# Side-chain changes in an antibody Fv modelled against an Acidobacteriota cytoplasmic protein

A surface that mixes nonpolar and charged side chains poses a chemical dilemma: covering the former is favourable, but stripping water from the latter is costly unless new partners replace it. The target here, a cytoplasmic protein from Acidobacteriota, presented such a surface, largely on helices, to an antibody Fv. All structures and binding effects described below were computed, and however plausible, none was measured.

The target sequence, possibly a single domain of the protein, was: MIRNADTAKHVSDLMHDIFRRIDESTQLVKKTCSAEEFAAYNKAIGRVLGAVVMDVMEPLYDQNPTLKPDNWD

The starting Fv was: VH: QVQLVQSGAEVKKPGSSVKVSCKASGGTFKSYLISWVRQAPGQGLEWMGGIIVNKRTTNYAQKFQGRVTITADESTSTAYMELSSLRSEDTAVYYCARLSRLAGVIAFWGQGTLVTVSS VL: DIVMTQSPDSLAVSLGERATINCKSSQSLYGSFGGLYYLAWYQQKPGQPPKLLIYWGFAPYSGVPDRFSGSGSGTDFTLTISSLQAEDVAVYYCQQSLQRPWTFGQGTKVEIK

Predicted complex (target, then binder):
Amino acid sequence: MIRNADTAKHVSDLMHDIFRRIDESTQLVKKTCSAEEFAAYNKAIGRVLGAVVMDVMEPLYDQNPTLKPDNWD
Amino acid sequence: QVQLVQSGAEVKKPGSSVKVSCKASGGTFKSYLISWVRQAPGQGLEWMGGIIVNKRTTNYAQKFQGRVTITADESTSTAYMELSSLRSEDTAVYYCARLSRLAGVIAFWGQGTLVTVSS
Amino acid sequence: DIVMTQSPDSLAVSLGERATINCKSSQSLYGSFGGLYYLAWYQQKPGQPPKLLIYWGFAPYSGVPDRFSGSGSGTDFTLTISSLQAEDVAVYYCQQSLQRPWTFGQGTKVEIK
């Protein structure tokens, strides 16, 4: 777990950016591929995003509460 | 590992109040978003409200506005839900739960507290 | 408030067969990130608190068996159990987290036929 506050902030910012970029790929697949292809991609990428949130970001915010986004209240 | 342990079952008379406690361990309590969800016997789940512990910001479902008070005590890592003007319809299992910060979903639930309202 | 409506209210399925549970929301659950819906599925067995299965409409929570999958978009969502096991007998709830108050569907009871 990350104890350095500046490093924790940098990792948090990176995880949000990764989330955004993966979202862009999902939108691209939705727009340009079949519904079957999108469903398969979305299922696979959902597992990746779930690990990012539950295994990385949740523990990070448990140790660094001030980094927690306000947007899910 | 996050654990939420609730106070024991209660039997109450109509018109009274109940205050259920929810003690957290295994994380940093002030980082928690605590929700309260109830379930009447044989019925579905009903979100009552929640608290952002470090900001002390509360939200209540409109159905419970004016009857429910949710608080948190950081010194004891304990959240509380108080429901007033109890009626027989308030008989339910009351759960505290910790929300995931990004998704607004509930991965960690307390064991539940049965509150029975009868005359 | 966003109304969540599940169908059917109860479902009987033979062991090893597919169970399909539907959830409709009164408005789109599409979040600010495309492809992510603020829709979760929970399993609840008698005497236990609910257990998170699926979030964002499709993302499996840690430790959830592969036979559970979520799909759907907009206002129409589905939980599928591809091969029903005895331990899957439970009530299943959908829940939206887009807008407070967070609301649940009325539940779908799954039983062995």

Numbering ran sequentially along each chain, without an antibody scheme. Each mutant was compared with the parent, meaning the best design up to that point.

## Heavy G104Y and light L36I

Heavy G104 in CDR-H3 became tyrosine, and light L36 in CDR-L1 became isoleucine. The starting Fv could not be placed reliably on the target, so their contacts were unknown. Predicted binding was essentially unchanged, the pose remained uncertain, and the parent was kept.

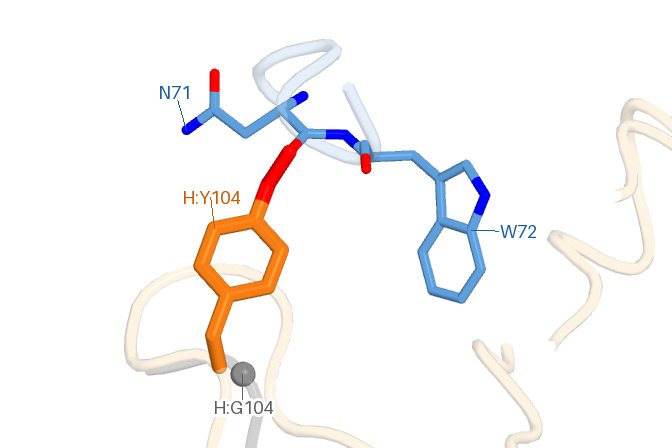
Heavy G104Y is shown near target N71 and W72, with the old residue gray, the new one orange and target residues blue. Here and below, any dashes link polar atoms that lie close in one sampled model; the text counts only contacts that most of the models share.

## Heavy S31T and light F58M

This mutant added a methyl group to heavy S31 in CDR-H1 and exchanged the ring of light F58 in CDR-L2 for a flexible thioether. Neither original residue had known partners. It came out about level in the prediction, still lacked a dependable pose, and was set aside.

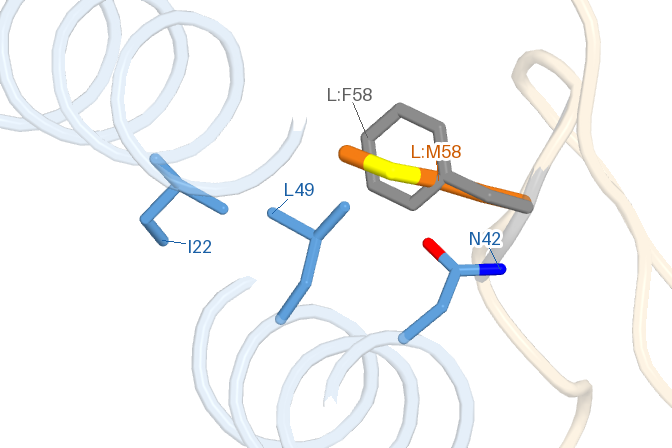
Light F58M is shown with target I22, N42 and L49.

## Heavy Y32T and L99Q, light F58S

Polar, nonaromatic residues replaced heavy Y32 in CDR-H1, heavy L99 in CDR-H3 and light F58, all without assignable contacts. The modelled interaction got weaker. Loss of nonpolar surface may have mattered, but no trustworthy structure was available to support this.

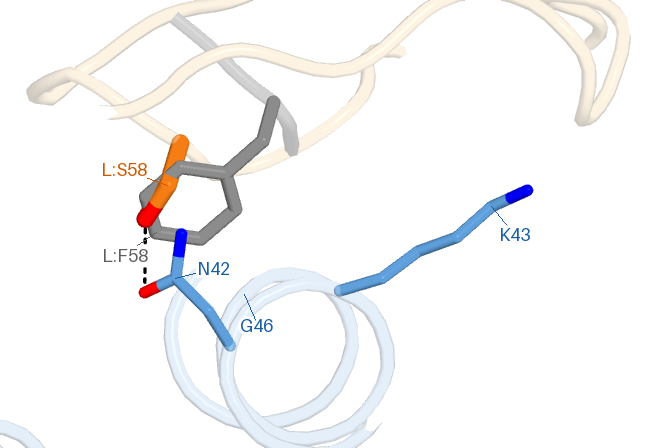
Light F58S appears beside target N42, K43 and G46.

## Heavy R101Y and L102N

Within the still unplaced CDR-H3, heavy R101 traded its charge for an aromatic ring, and heavy L102 became a small amide. The prediction hardly moved. No clear binding mode emerged, and neither change was retained.

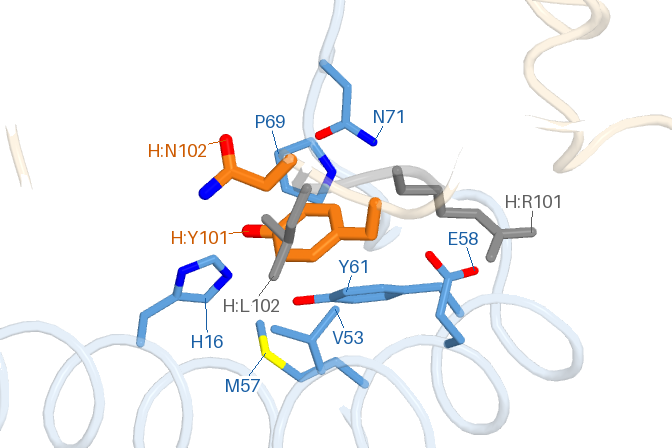
Heavy R101Y and L102N are drawn with target residues including V53, M57, E58 and Y61.

## Heavy L33Y and light F58L

An aromatic ring was added at heavy L33 in CDR-H1 and removed at light F58, both of uncertain position relative to the target. Predicted binding stayed much the same. The mutant's placement was also unresolved, and the parent stood.

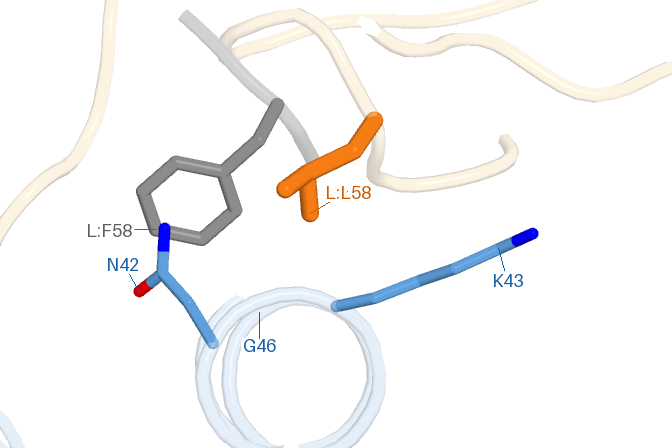
Light F58L is shown near target N42, K43 and G46.

## Heavy R98N and R101N, light Y55D

Asparagines replaced heavy R98 and R101 in CDR-H3, and aspartate replaced light Y55 in the framework; none had established partners. This mutant came out behind in the prediction. Each change made the Fv more negative, which might have suited the target's acidic residues poorly, although without a reliable pose this was conjecture.

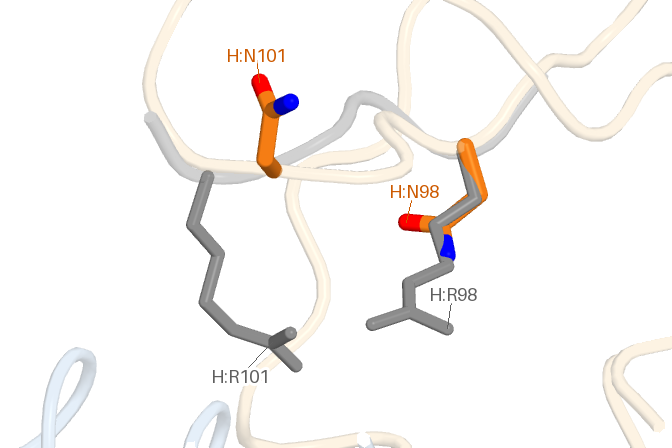
Heavy R98N and R101N are shown, with no target residue near enough to draw.

## Heavy Y32A and N54Y, light A59G

Heavy Y32 was shortened to alanine, heavy N54 in CDR-H2 enlarged to tyrosine, and light A59 in CDR-L2 reduced to glycine. Their original contacts were undefined. The modelled interaction was about as strong as before, with the orientation still in doubt, so the starting Fv remained the parent.

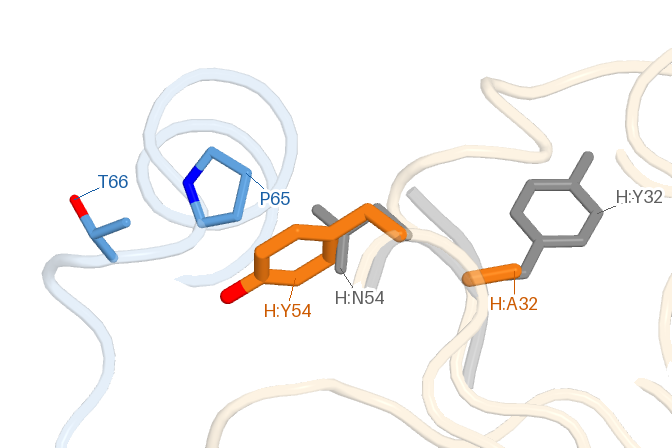
Heavy N54Y and Y32A appear with target P65 and T66.

## Heavy S100Y and R101Q

In CDR-H3, heavy S100 became tyrosine and heavy R101 became glutamine, neither having had identifiable contacts. Predicted binding was improved, and the mutant became the parent.

The Fv now adopted an interpretable pose. Heavy Y100 lay against target M54 and E58, while heavy Q101 touched target K68 and hydrogen-bonded through its backbone to target E58. Aromatic rings pair well with methionine, and a neutral amide would avoid repulsion from lysine. Either effect could have helped, but the changes were not tested separately.

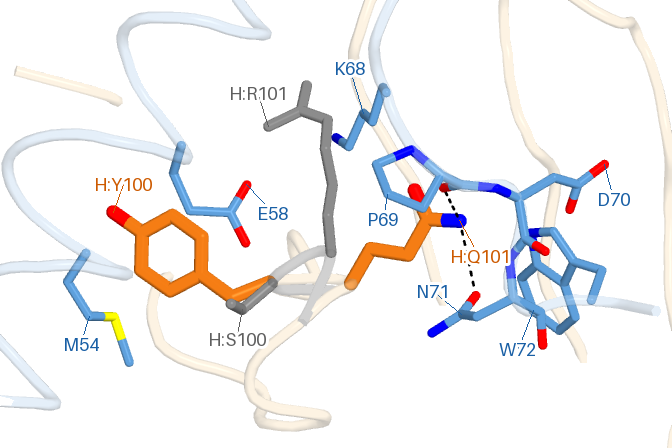
Heavy S100Y and R101Q are drawn with target residues including M54, E58, K68 and W72.

## Heavy L33F, light Y55E and F58D

Heavy L33, which touched target W72, became phenylalanine. Acids replaced light Y55, which rested on target M54, and light F58, which covered target N42 and G46. The modelled interaction got much weaker, and the pose was no longer credible. Placing carboxylates where rings had covered a methionine and a helical glycine probably carried a desolvation cost, although the heavy-chain change could also have contributed.

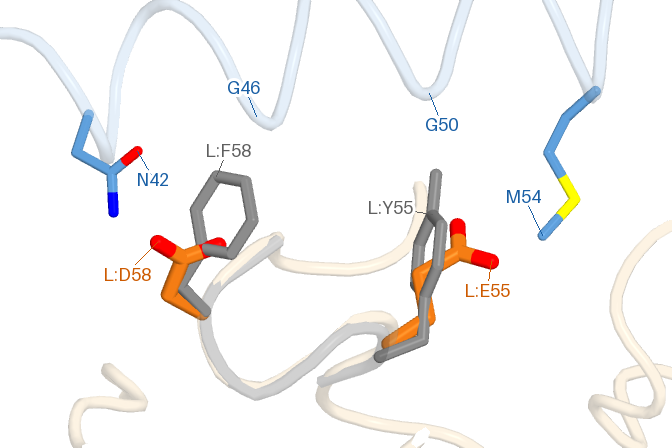
Light F58D and Y55E are shown with target N42, G46, G50 and M54.

## Heavy R98S and Y100R, light F58D

Serine replaced heavy R98, which formed a salt bridge with target D62 but also lay near the like charge of target K68. Arginine replaced heavy Y100 over target M54 and E58, and aspartate replaced light F58 over target N42 and G46. Predicted binding was reduced, and the mutant could not be placed with confidence. Loss of the aromatic contacts was a plausible cause, though inseparable from the altered charges.

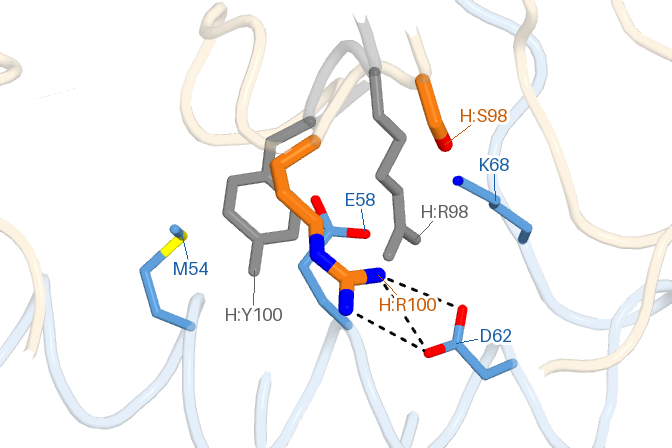
Heavy Y100R and R98S appear with target M54, E58, D62 and K68.

## Heavy S31F and Y100F

Phenylalanine was introduced at heavy S31 and Y100. The serine had touched target D62 and P65, hydrogen-bonding to D62 and, through its backbone, to target K68; the tyrosine had covered target M54 and E58. The mutant drew roughly level in the prediction and was not adopted.

Heavy F31 kept the packing without the hydrogen bonds, heavy F100 kept the tyrosine's partners, and the backbone of light V64 gained a hydrogen bond to target R47. The hydroxyl of heavy Y100 therefore seemed dispensable.

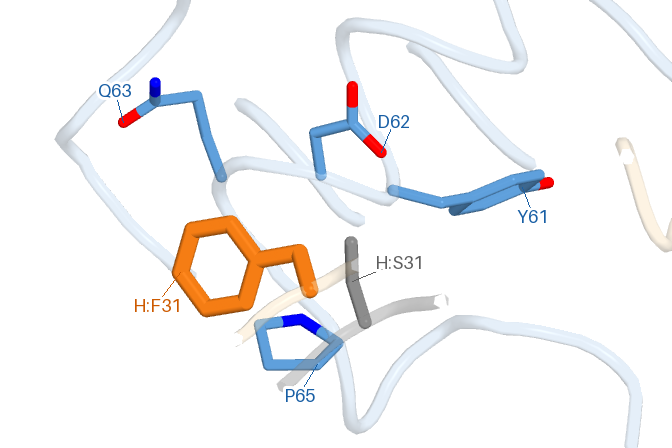
Heavy S31F is shown beside target Y61, D62, Q63 and P65.

## Heavy T28K and I51L, light F33H

Heavy T28 in CDR-H1, heavy I51 in CDR-H2 and light F33 in CDR-L1 became lysine, leucine and histidine. They had only grazed target D62, W72 and H16, respectively. Predicted binding was effectively unchanged, and the parent stayed.

Heavy K28 reached target Q63, light H33 met target D23, and heavy L51 remained marginal. Gains elsewhere, including a hydrogen bond from heavy N54 to the backbone of target P65, may have offset the lost links from light D66 to target K43 and R47.

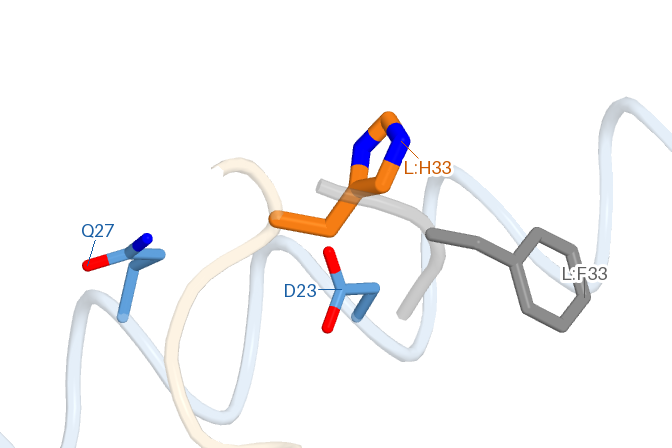
Light F33H is drawn with target D23 and Q27.

## Heavy T57K and light G34L

Lysine replaced heavy T57, a CDR-H2 residue with no persistent target contact, and leucine replaced light G34, which brushed target F19 and D23 from CDR-L1. The mutant came out far ahead in the prediction, and both changes were carried forward.

Light L34 settled against target F19, heavy K57 touched target D73, and heavy K55 gained a salt bridge to that aspartate. Light F33 and P60 also reached target P69 and K43, respectively. Covering an aromatic residue and bringing positive charge to an acidic one may both have helped. The gain came despite heavy R98 losing its salt bridge to target D62 and light W56 leaving target F19.

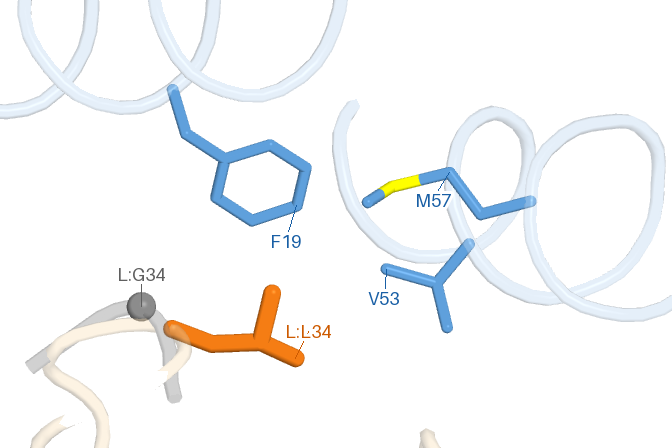
Light G34L appears with target F19, V53 and M57.

## Heavy A103E and light A59N

Heavy A103 in CDR-H3, which touched target M54 and hydrogen-bonded through its backbone to target E58, became glutamate. Light A59, against target G46, became asparagine. Predicted binding was sharply reduced.

The pose shifted, leaving heavy E103 without a stable contact and breaking the salt bridge between heavy K55 and target D73. Light N59 hydrogen-bonded to the backbone of target G46 and touched target R47, but these and other new contacts did not compensate. A larger, acidic side chain beside target E58 was the likelier source of disruption.

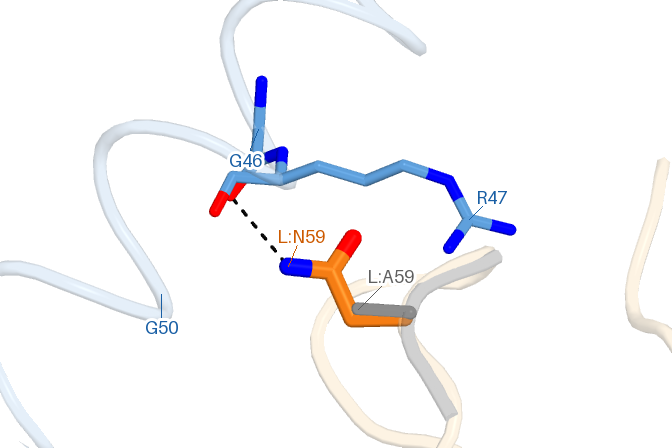
Light A59N is shown near target G46, R47 and G50.

## Light L36K, F58Y and R100K

Lysines replaced light L36, at the fringe of target F19, and light R100 in CDR-L3, which scarcely reached target D73. Light F58, over target N42 and G46, became tyrosine. The modelled interaction got stronger, making this mutant the parent.

Light K36 lay along target F19 and formed a salt bridge with target D23, while light W56 regained contact with target F19. Light Y58 and K100 kept their predecessors' contacts. This pointed to light L36K, since lysine offers both hydrocarbon for a ring and charge for an acid, but the change was not isolated.

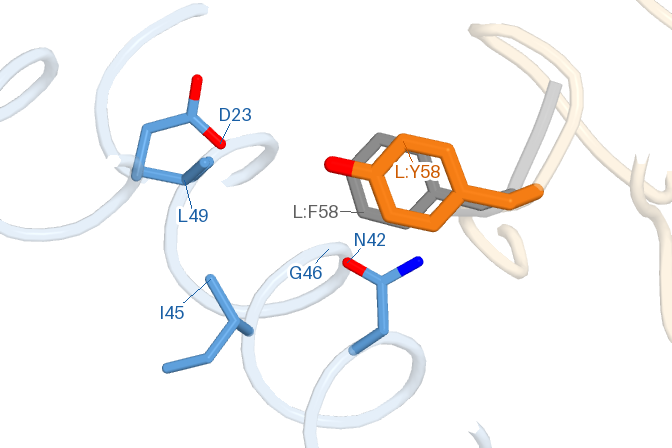
Light F58Y is drawn with target D23, N42, I45, G46 and L49.

## Heavy S31R and light F33Y

Heavy S31, against target D62, became arginine. Light F33, which touched target H16, P69 and W72 and hydrogen-bonded through its backbone to H16, became tyrosine. In the prediction, little separated this mutant from the parent, which was retained.

Heavy R31 hydrogen-bonded to the backbone of target D62, light Y33 hydrogen-bonded to target H16, and heavy K57 formed a salt bridge with target D73. Heavy L102, however, lost contact with target V53. The new polar bonds may have done little more than replace bonds to water.

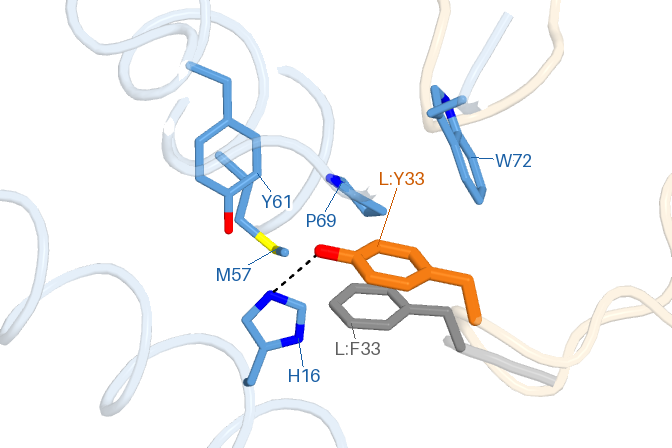
Light F33Y appears among target H16, M57, Y61, P69 and W72.

## Light L34M and P60M

Methionines replaced light L34, which contacted target F19 and W72, and light P60 in CDR-L2, which rested on target K43 and R47. The mutant fell behind in the prediction and was discarded.

Light M34 retained only target F19, and light M60 only target R47. Other contacts also lapsed, including that of heavy A103 with target M54. Flexible chains may have held the loops less precisely than branched leucine and rigid proline.

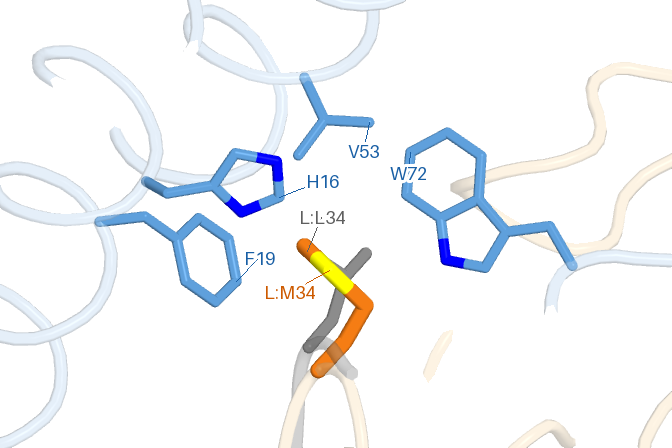
Light L34M is shown with target H16, F19, V53 and W72.

## The resulting design and the target's preferences

The best design combined heavy T57K, S100Y and R101Q with light G34L, L36K, F58Y and R100K. It came out far ahead of the starting Fv in the prediction, although its interface was modelled with only moderate confidence.

Its sequence was: VH: QVQLVQSGAEVKKPGSSVKVSCKASGGTFKSYLISWVRQAPGQGLEWMGGIIVNKRKTNYAQKFQGRVTITADESTSTAYMELSSLRSEDTAVYYCARLYQLAGVIAFWGQGTLVTVSS VL: DIVMTQSPDSLAVSLGERATINCKSSQSLYGSFLGKYYLAWYQQKPGQPPKLLIYWGYAPYSGVPDRFSGSGSGTDFTLTISSLQAEDVAVYYCQQSLQKPWTFGQGTKVEIK

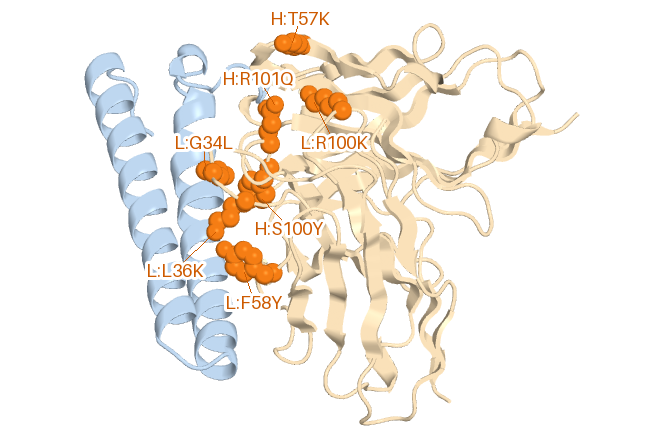
The whole complex is shown with the target pale blue, the Fv pale orange and side chains differing from the start as orange spheres.

In CDR-H3, the predictions favoured an aromatic ring, tyrosine or phenylalanine, at heavy 100 over target M54, together with neutral glutamine at heavy 101 against target W72. Heavy L102 covered target V53, M57 and Y61, heavy A103 fitted against target M54, and the backbone of heavy 101 to 103 hydrogen-bonded to target E58.

On the light chain, they favoured leucine at 34 against target F19 and W72, with light F33 beside target H16. Rings at light 55, 56 and 58 covered the helical face around target G46 and G50, and proline at light 60 met target K43 and R47. Complementary charges flanked this packing, with light K36 paired to target D23 and heavy K55 to target D73.

The predictions disfavoured mutants carrying acids at heavy 103 or light 55 and 58, serine at light 58, arginine at heavy 100, or methionines at light 34 and 60, while extra hydrogen bonds did not reliably help. Because every mutant combined changes, these preferences for individual positions remained inferences.